# Mutating a nanobody against BlaI

The target is BlaI, a transcriptional regulator from Actinomycetes, and the binder is a nanobody. Every structure here is computed, and each verdict on binding is a prediction from the modelled interface, not a measurement. Residues are numbered sequentially along each chain, without an antibody numbering scheme.

Target sequence: MKRLGDLEAEVMNVLWQCDRPQSVHDLRERMADRNPAYTTILTVVTHLHEKGWVERTKQSRAYLYSPVQSRAEATSQALREILDTSTDSAAVLMHFAKTVTDDELDALRGNLPDANR

Starting nanobody: QVQLQESGGGLVQAGGSLRLSCAASGRSISTLTVGWFRQAPGKEREFVAAIARSDGSTKYVDSVKGRFTISRDNSKNTVYLEMNSLKPEDTAVYYCGATYMGRIPSRLEAVMSYWGQGTQVTVSS

In silico complex, binder last:
Amino acid sequence: MKRLGDLEAEVMNVLWQCDRPQSVHDLRERMADRNPAYTTILTVVTHLHEKGWVERTKQSRAYLYSPVQSRAEATSQALREILDTSTDSAAVLMHFAKTVTDDELDALRGNLPDANR
Amino acid sequence: QVQLQESGGGLVQAGGSLRLSCAASGRSISTLTVGWFRQAPGKEREFVAAIARSDGSTKYVDSVKGRFTISRDNSKNTVYLEMNSLKPEDTAVYYCGATYMGRIPSRLEAVMSYWGQGTQVTVSS
Repeated sequence: MKRLGDLEAEVMNVLWQCDRPQSVHDLRERMADRNPAYTTILTVVTHLHEKGWVERTKQSRAYLYSPVQSRAEATSQALREILDTSTDSAAVLMHFAKTVTDDELDALRGNLPDANR
Repeated sequence: QVQLQESGGGLVQAGGSLRLSCAASGRSISTLTVGWFRQAPGKEREFVAAIARSDGSTKYVDSVKGRFTISRDNSKNTVYLEMNSLKPEDTAVYYCGATYMGRIPSRLEAVMSYWGQGTQVTVSS
């Protein structure tokens, strides 16, 4: 999965906070403190769509954009890809397990390994 | 390391059939959404079919619907593309790709993490 630039990541963070698809106009309003140009945001969401990070649907005069995956799903995929490039993923997981919270451990116990069957 | 190996390509007359295989190693195919893509000479690679990890749902490009069937056999760690009623325009190098994404997005090619080397399919008239 292709990497995100800084502004692309910021737009994804905004989209993950939304409960419905967003237009470029909607995104500009949510990012008003940066005062982004319309064409800047349009370029960003076009790239996000080309990279497979968002879906788009044409509604009347404009596209509406939404994330392909939830933040949790996308983060989980990134972690899996890191582990896949590790020469000793079990050792990595053992070190990570030392920092697991009780809530995370409970979630893992409830879902491993049959959550995806 | 996930590795994908395509096989089953070859030369076939129009109207004939072939079955392509995408064998995975390094990880269970059940954890992957797998897609088939094809590239004819001088053309861009195009989506053909996919099977989703999460629910086993399938998606096909319109030009192959009713003729091609994608399936998964977890015991053999392999995804198949059964191609029937082949036409000369199906001639291409066929690639399988895989992603951990649970469903099939509209830009599936863009989210693939792993690719096979391709297998040639040639359909003569």

The starting design meets BlaI mostly through CDR3. On one side, the nanobody's Y100, S113 and Y114 reach a target helix bearing R80, E81 and D84, while R27 in CDR1 lies near the similarly charged R80. In the middle, its M101, R103 and P105 gather around a target loop containing V68 and Q69. On the other side, its S106 hydrogen-bonds to E55 on a target strand, and R107, A110 and V111 rest against target residues 49 to 52.

Mutations are always in the nanobody. Each mutant is made from, and compared with, the best design so far, called the parent sequence.

Mutant 1. Y100R, R107H and V111T together are predicted to bind far more weakly. In the parent, Y100 lies against the target's R80 and hydrogen-bonds to D84, R107 rests on the target's H49 and E50, and V111 touches its G52. The mutant has no reliable placement, so there are no new contacts to show which mutation matters.

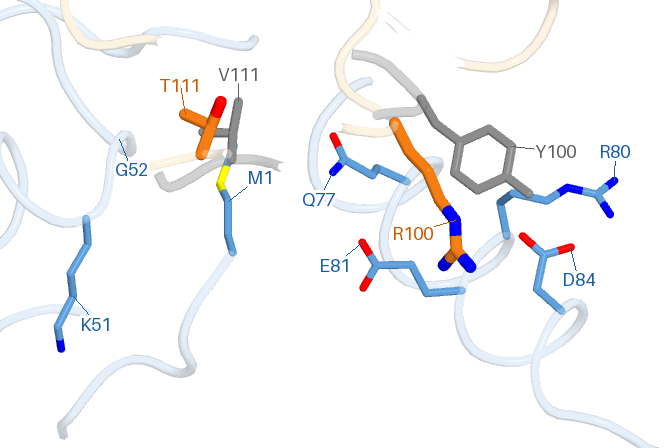
Y100R and V111T near the target's R80, D84 and G52, with old side chains in gray, new ones in orange and target residues in blue. In every panel, a dashed line is a polar contact in that particular model; the text follows the consensus of the predictions, so the two can differ.

Mutant 2. With just Y100R and R107H, predicted affinity again decreases sharply, and the pose is uncertain. V111T is therefore not needed for the drop. Histidine is shorter than arginine and usually neutral, so it may suit the target's acidic E50 less well, but its effect cannot be separated from that of Y100R.

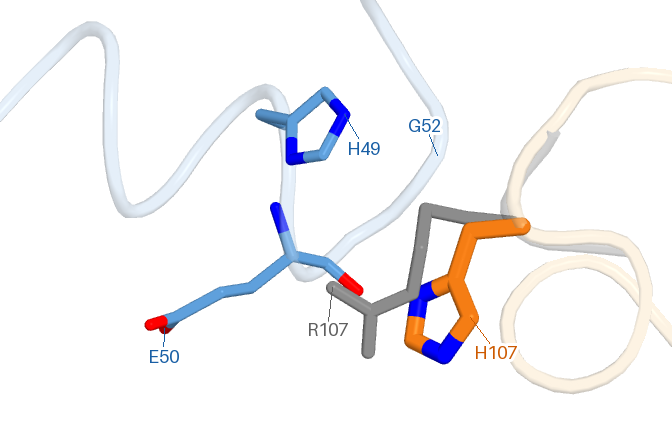
R107H beside the target's H49, E50 and G52, overlaid on the parent's pose.

Mutant 3. R27E with Y114P ranks far worse, with no dependable pose. Glutamate at 27 would remove the like-charge pairing with the target's R80, but the acidic D84 is also nearby. Proline cannot make Y114's hydrogen bond to D84, and it may distort the base of CDR3.

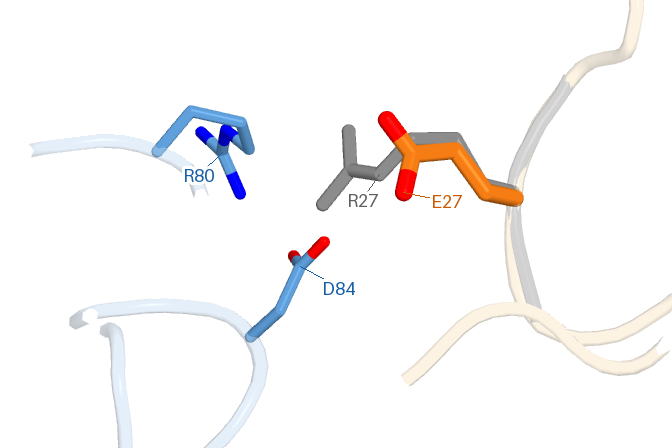
R27E near the target's R80 and D84, overlaid on the parent's pose.

Mutant 4. Y100D and A110F bring a large decrease in predicted affinity, and the complex no longer models convincingly. Aspartate would replace a hydrogen bond to the target's D84 with a negative charge beside it. Phenylalanine could also crowd the spot where the small A110 meets the target's K51.

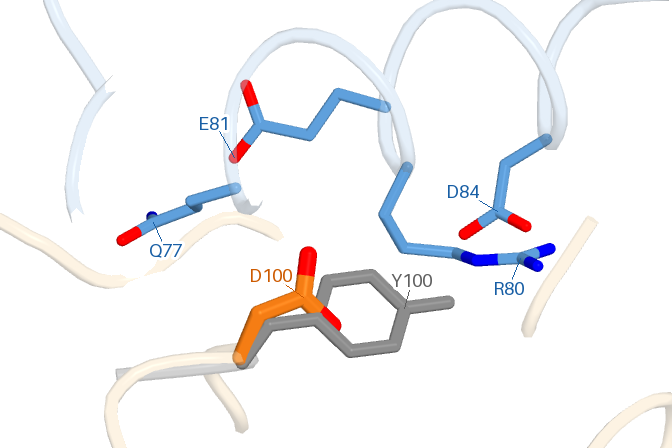
Y100D among the target's Q77, R80, E81 and D84, overlaid on the parent's pose.

Mutant 5. V111T plus Y114V ranks worse. Threonine, about the size of valine, still touches the target's G52. V114, however, loses the tyrosine's hydrogen bond to the target's D84, and the nanobody's Y100 stops packing against that residue too. The looser hold on D84 is a plausible cause.

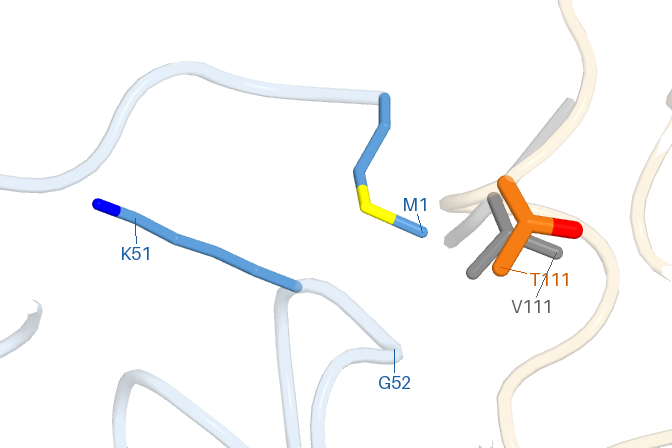
V111T beside the target's M1, K51 and G52.

Mutant 6. The pair S106L and V111A is predicted to bind much more weakly and has no clear pose. S106 holds the target's E55 through both its backbone and its hydroxyl, and leucine would put a bulky, nonpolar group in place of that hydroxyl. Alanine at 111 also offers less surface to the target's G52.

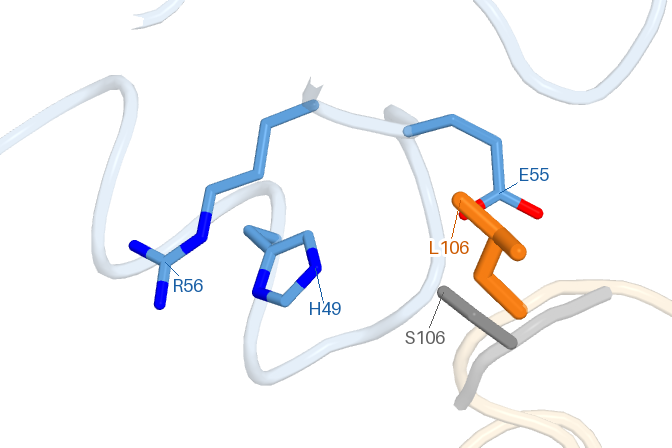
S106L near the target's H49, E55 and R56, overlaid on the parent's pose.

Mutant 7. Predicted affinity falls steeply with M101N and S113K, and the nanobody's position becomes uncertain. Asparagine is shorter and more polar than the methionine lying against the target's V68 and Q69. Lysine matches the charge of the target's E81 well, but may be too long to replace serine's hydrogen bond there.

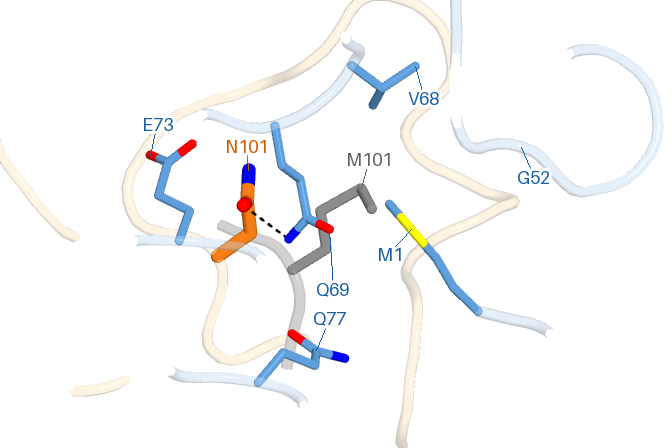
M101N near the target's V68, Q69 and Q77.

Mutant 8. R53W with G102Y ranks better and becomes the parent sequence. Position 53, in CDR2, makes no lasting contact before or after. Position 102 goes from having none to laying a ring against the target's Q69, E73 and S76, with a side-chain hydrogen bond to S76 and a backbone one to Q69. The nanobody's Y100 and M101 also gain the target's Q77, while A110 and V111 slip off K51 and G52. The tyrosine probably drives the gain by bridging the target's loop and helix, though it is not tested alone.

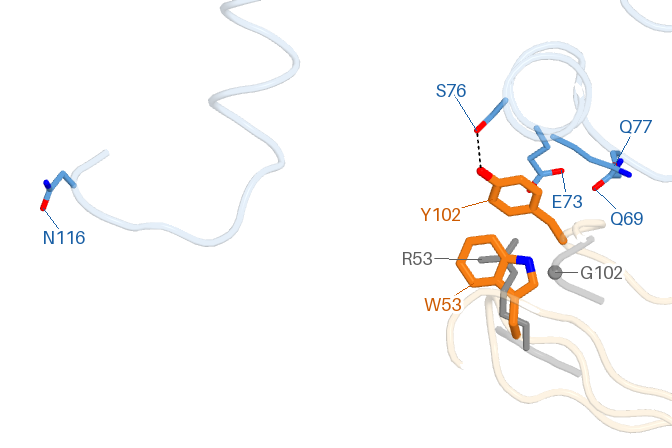
G102Y and R53W, shown with the target's Q69, E73, S76 and Q77.

Mutant 9. M101S, Y102F and S106T rank far worse, leaving no trustworthy pose. Serine has little of the surface that M101 spreads over the target's M1, V68, Q69 and Q77. Phenylalanine lacks the hydroxyl that Y102 offers the target's S76, and threonine adds a methyl where S106 bonds to the target's H49 and E55. Any of these could contribute.

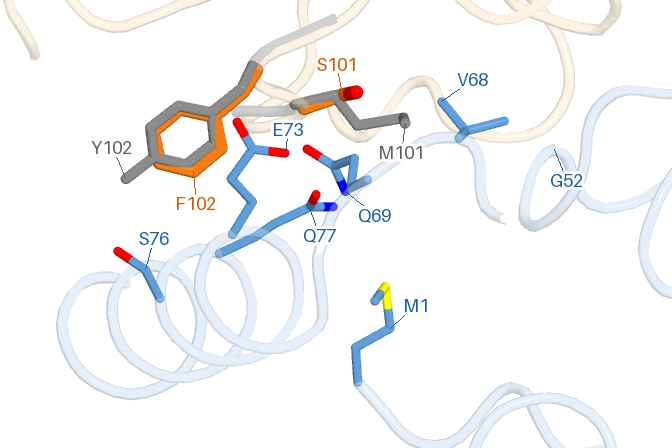
Y102F and M101S near the target's V68, Q69, S76 and Q77.

Mutant 10. With I29L, A52S and Y102R, predicted affinity decreases. The nanobody's positions 29 and 52 have no lasting target contact in either form. R102 makes a salt bridge with the target's E73 but gives up the tyrosine's contacts with Q69 and S76, and neighbouring M101 and R103 lose some packing. Although contacts return at 110, 111 and 113, a charge pair seems a poor trade for the ring's broad fit.

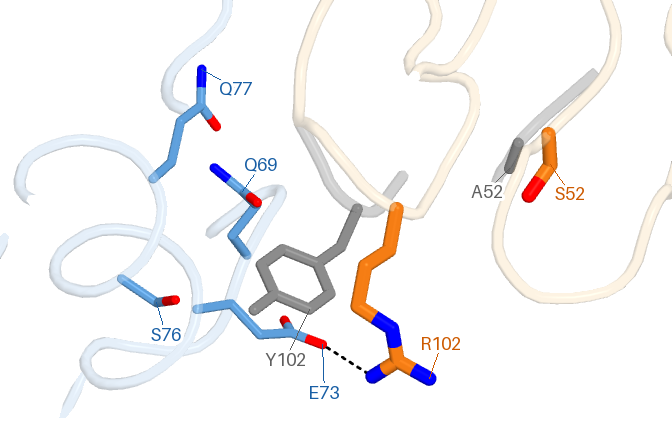
Y102R and A52S, shown with the target's Q69, E73, S76 and Q77.

Mutant 11. Combining R103S, S106T and V111I gives a design predicted to bind far more weakly, with its placement unresolved. In the parent, R103 runs along the target's V68 and Q69 and forms a salt bridge with E73, which a short, neutral serine cannot reproduce. The other mutations add bulk beside the target's E55 and M1, so the cause remains open.

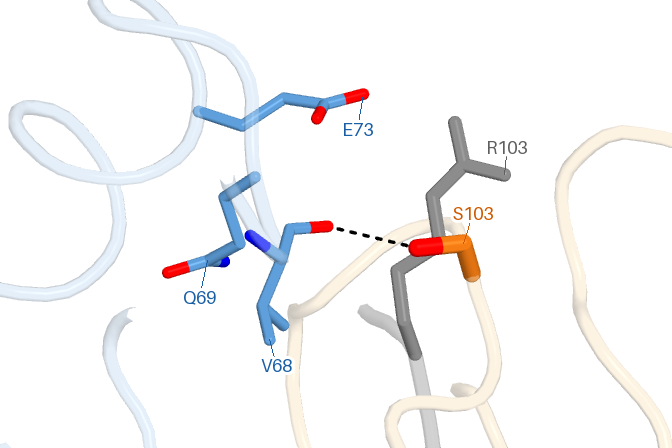
R103S near the target's V68, Q69 and E73.

Mutant 12. A52S and V111T increase predicted affinity, and both are carried forward. S52 has no lasting target contact, and T111 only grazes the target's M1, K51 and G52, where valine rested on M1. Nearby, the nanobody's P105 gains the target's G52 and A110 regains K51, though R107 moves near the positive R56. CDR3 may be settling more snugly, but the mutated residues' own contacts do not explain the gain.

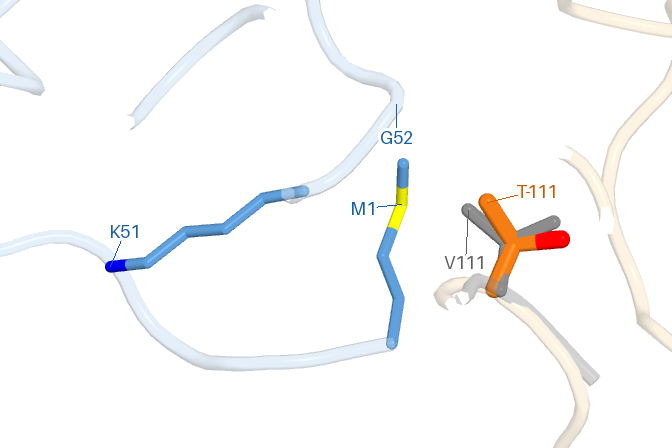
V111T next to the target's M1, K51 and G52.

Mutant 13. G56D with Y100R ranks far worse, and no credible pose emerges. The parent's Y100 lies along the target's Q77, R80, E81 and D84, and it is unclear what arginine does in its place. The nanobody's G56 has no lasting target contact, though replacing a flexible glycine could reshape CDR2.

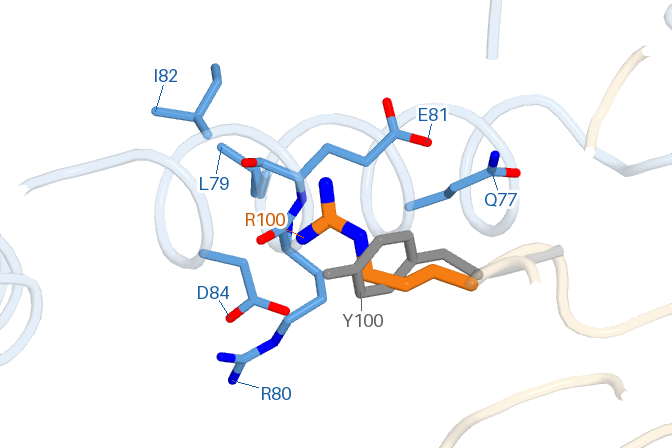
Y100R by the target's Q77, R80, E81 and D84, overlaid on the parent's pose.

Mutant 14. R103W, S106N and R107S cause a large decrease in predicted affinity. Many contacts survive: W103 still covers the target's V68 and Q69, N106 bonds to its E55, and S107 touches its E50 and bonds to the H49 backbone. However, the salt bridge to the target's E73 becomes an ordinary hydrogen bond, and the nanobody's A110 leaves K51. Removing both arginines from beside target glutamates may explain the loss.

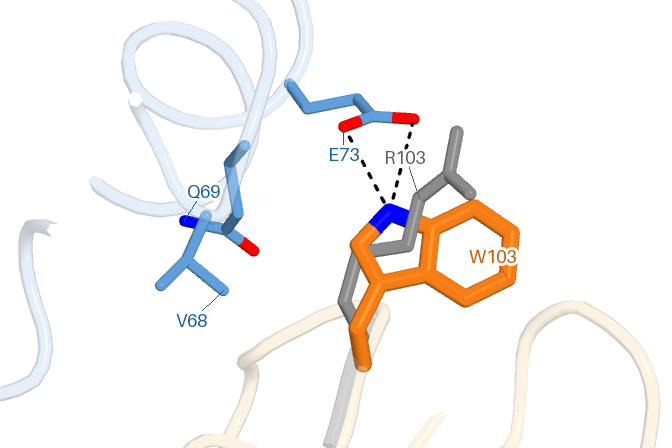
R103W against the target's V68, Q69 and E73.

Mutant 15. Y100R paired with Y102N is predicted to bind much more weakly. R100 forms salt bridges with the target's E81 and D84, which looks favorable. N102, though, keeps none of the tyrosine's contacts with the target's Q69, E73 and S76, and the nanobody's P105 comes off G52. Losing the ring is the likelier cause.

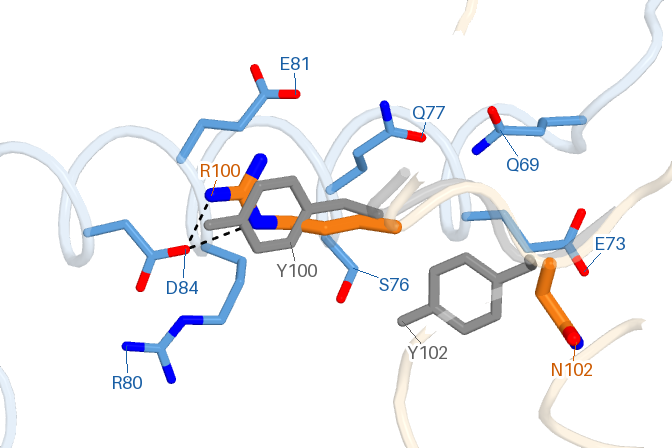
Y100R and Y102N along the target's Q69, E73, S76, E81 and D84.

Mutant 16. I29L, L32F and Y100R rank better, making this the new parent sequence. R100 keeps the tyrosine's packing on the target's Q77, R80 and E81 and turns the hydrogen bond with D84 into a salt bridge, despite lying near the positive R80. In CDR1, L29 has no lasting contact, F32 brushes the target's D84, and R27 gains a bond to the D84 backbone. The nanobody's Y102 also reaches Q77, while M101 leaves V68. Every earlier mutant with Y100R ranks far worse, so its value seems to depend on its company, here an intact Y102 and R107 and an altered CDR1.

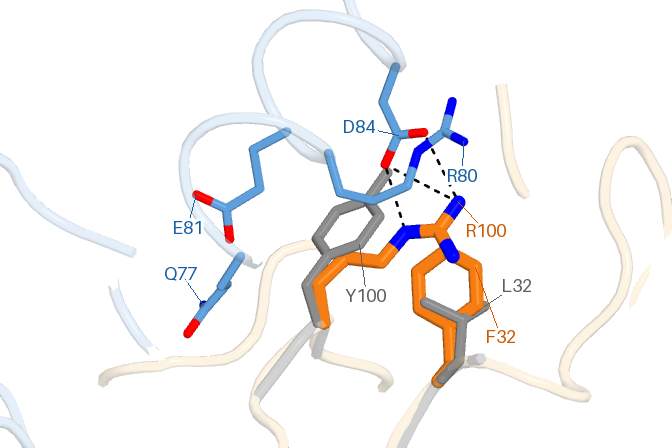
Y100R and L32F near the target's Q77, R80, E81 and D84.

Mutant 17. Predicted affinity decreases sharply with M101Q and T111S, and the pose is no longer well defined. T111 only skims the target, whereas M101 lies against the target's M1, Q69 and Q77. Glutamine has a similar length but a polar tip, so the loss of nonpolar packing is a reasonable suspect.

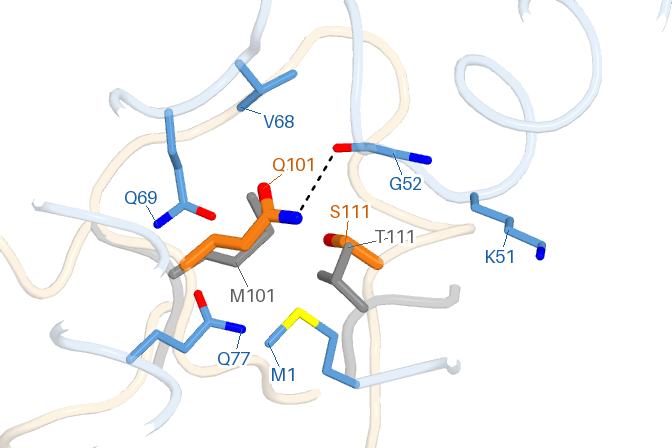
M101Q and T111S near the target's M1, K51, G52, Q69 and Q77.

The best design overall is mutant 16, which carries I29L, L32F, A52S, R53W, Y100R, G102Y and V111T. It ranks far better than the start, and its interface is predicted with confidence.

Final nanobody: QVQLQESGGGLVQAGGSLRLSCAASGRSLSTFTVGWFRQAPGKEREFVAAISWSDGSTKYVDSVKGRFTISRDNSKNTVYLEMNSLKPEDTAVYYCGATRMYRIPSRLEATMSYWGQGTQVTVSS

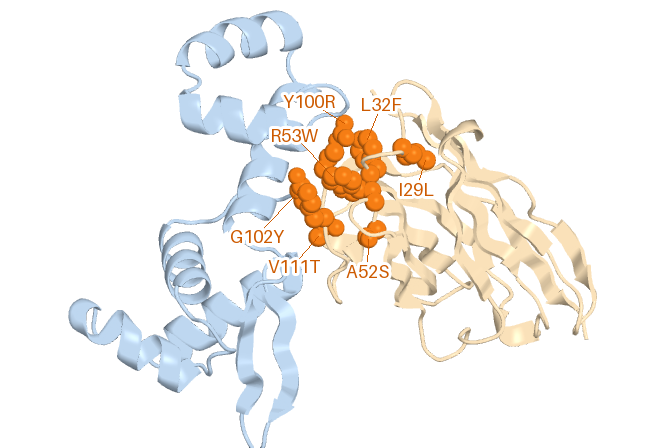
The whole final complex, with BlaI in pale blue, the nanobody in pale orange and side chains that differ from the start as orange spheres.

So what does BlaI want? The predictions favor an interface carried by CDR3 positions 100 to 107, with a tyrosine at 102 spanning the target's Q69, E73, S76 and Q77. Mutants with phenylalanine, arginine or asparagine there all rank worse. Beside it, they favor a long, nonpolar methionine at 101, since every mutant with a polar replacement ranks far worse.

Around that core, the predictions favor positive charges and hydrogen-bond donors facing the target's acidic residues. The nanobody's R103 pairs with E73, its R107 lies on E50, and its small S106 bonds to E55 and H49. The target's D84 is held by the nanobody's R27 and R100, although arginine at 100 appears in a better design only alongside the CDR1 mutations. The nanobody's compact P105 and A110 complete the fit against the target's G52, V68 and K51.

The changes to avoid, as far as these predictions go, are acids near the target's D84, extra bulk at the nanobody's 106 or 110, and loss of its Y114 or its arginines at 103 and 107. No mutation is tested alone, so these preferences are inferred from combinations.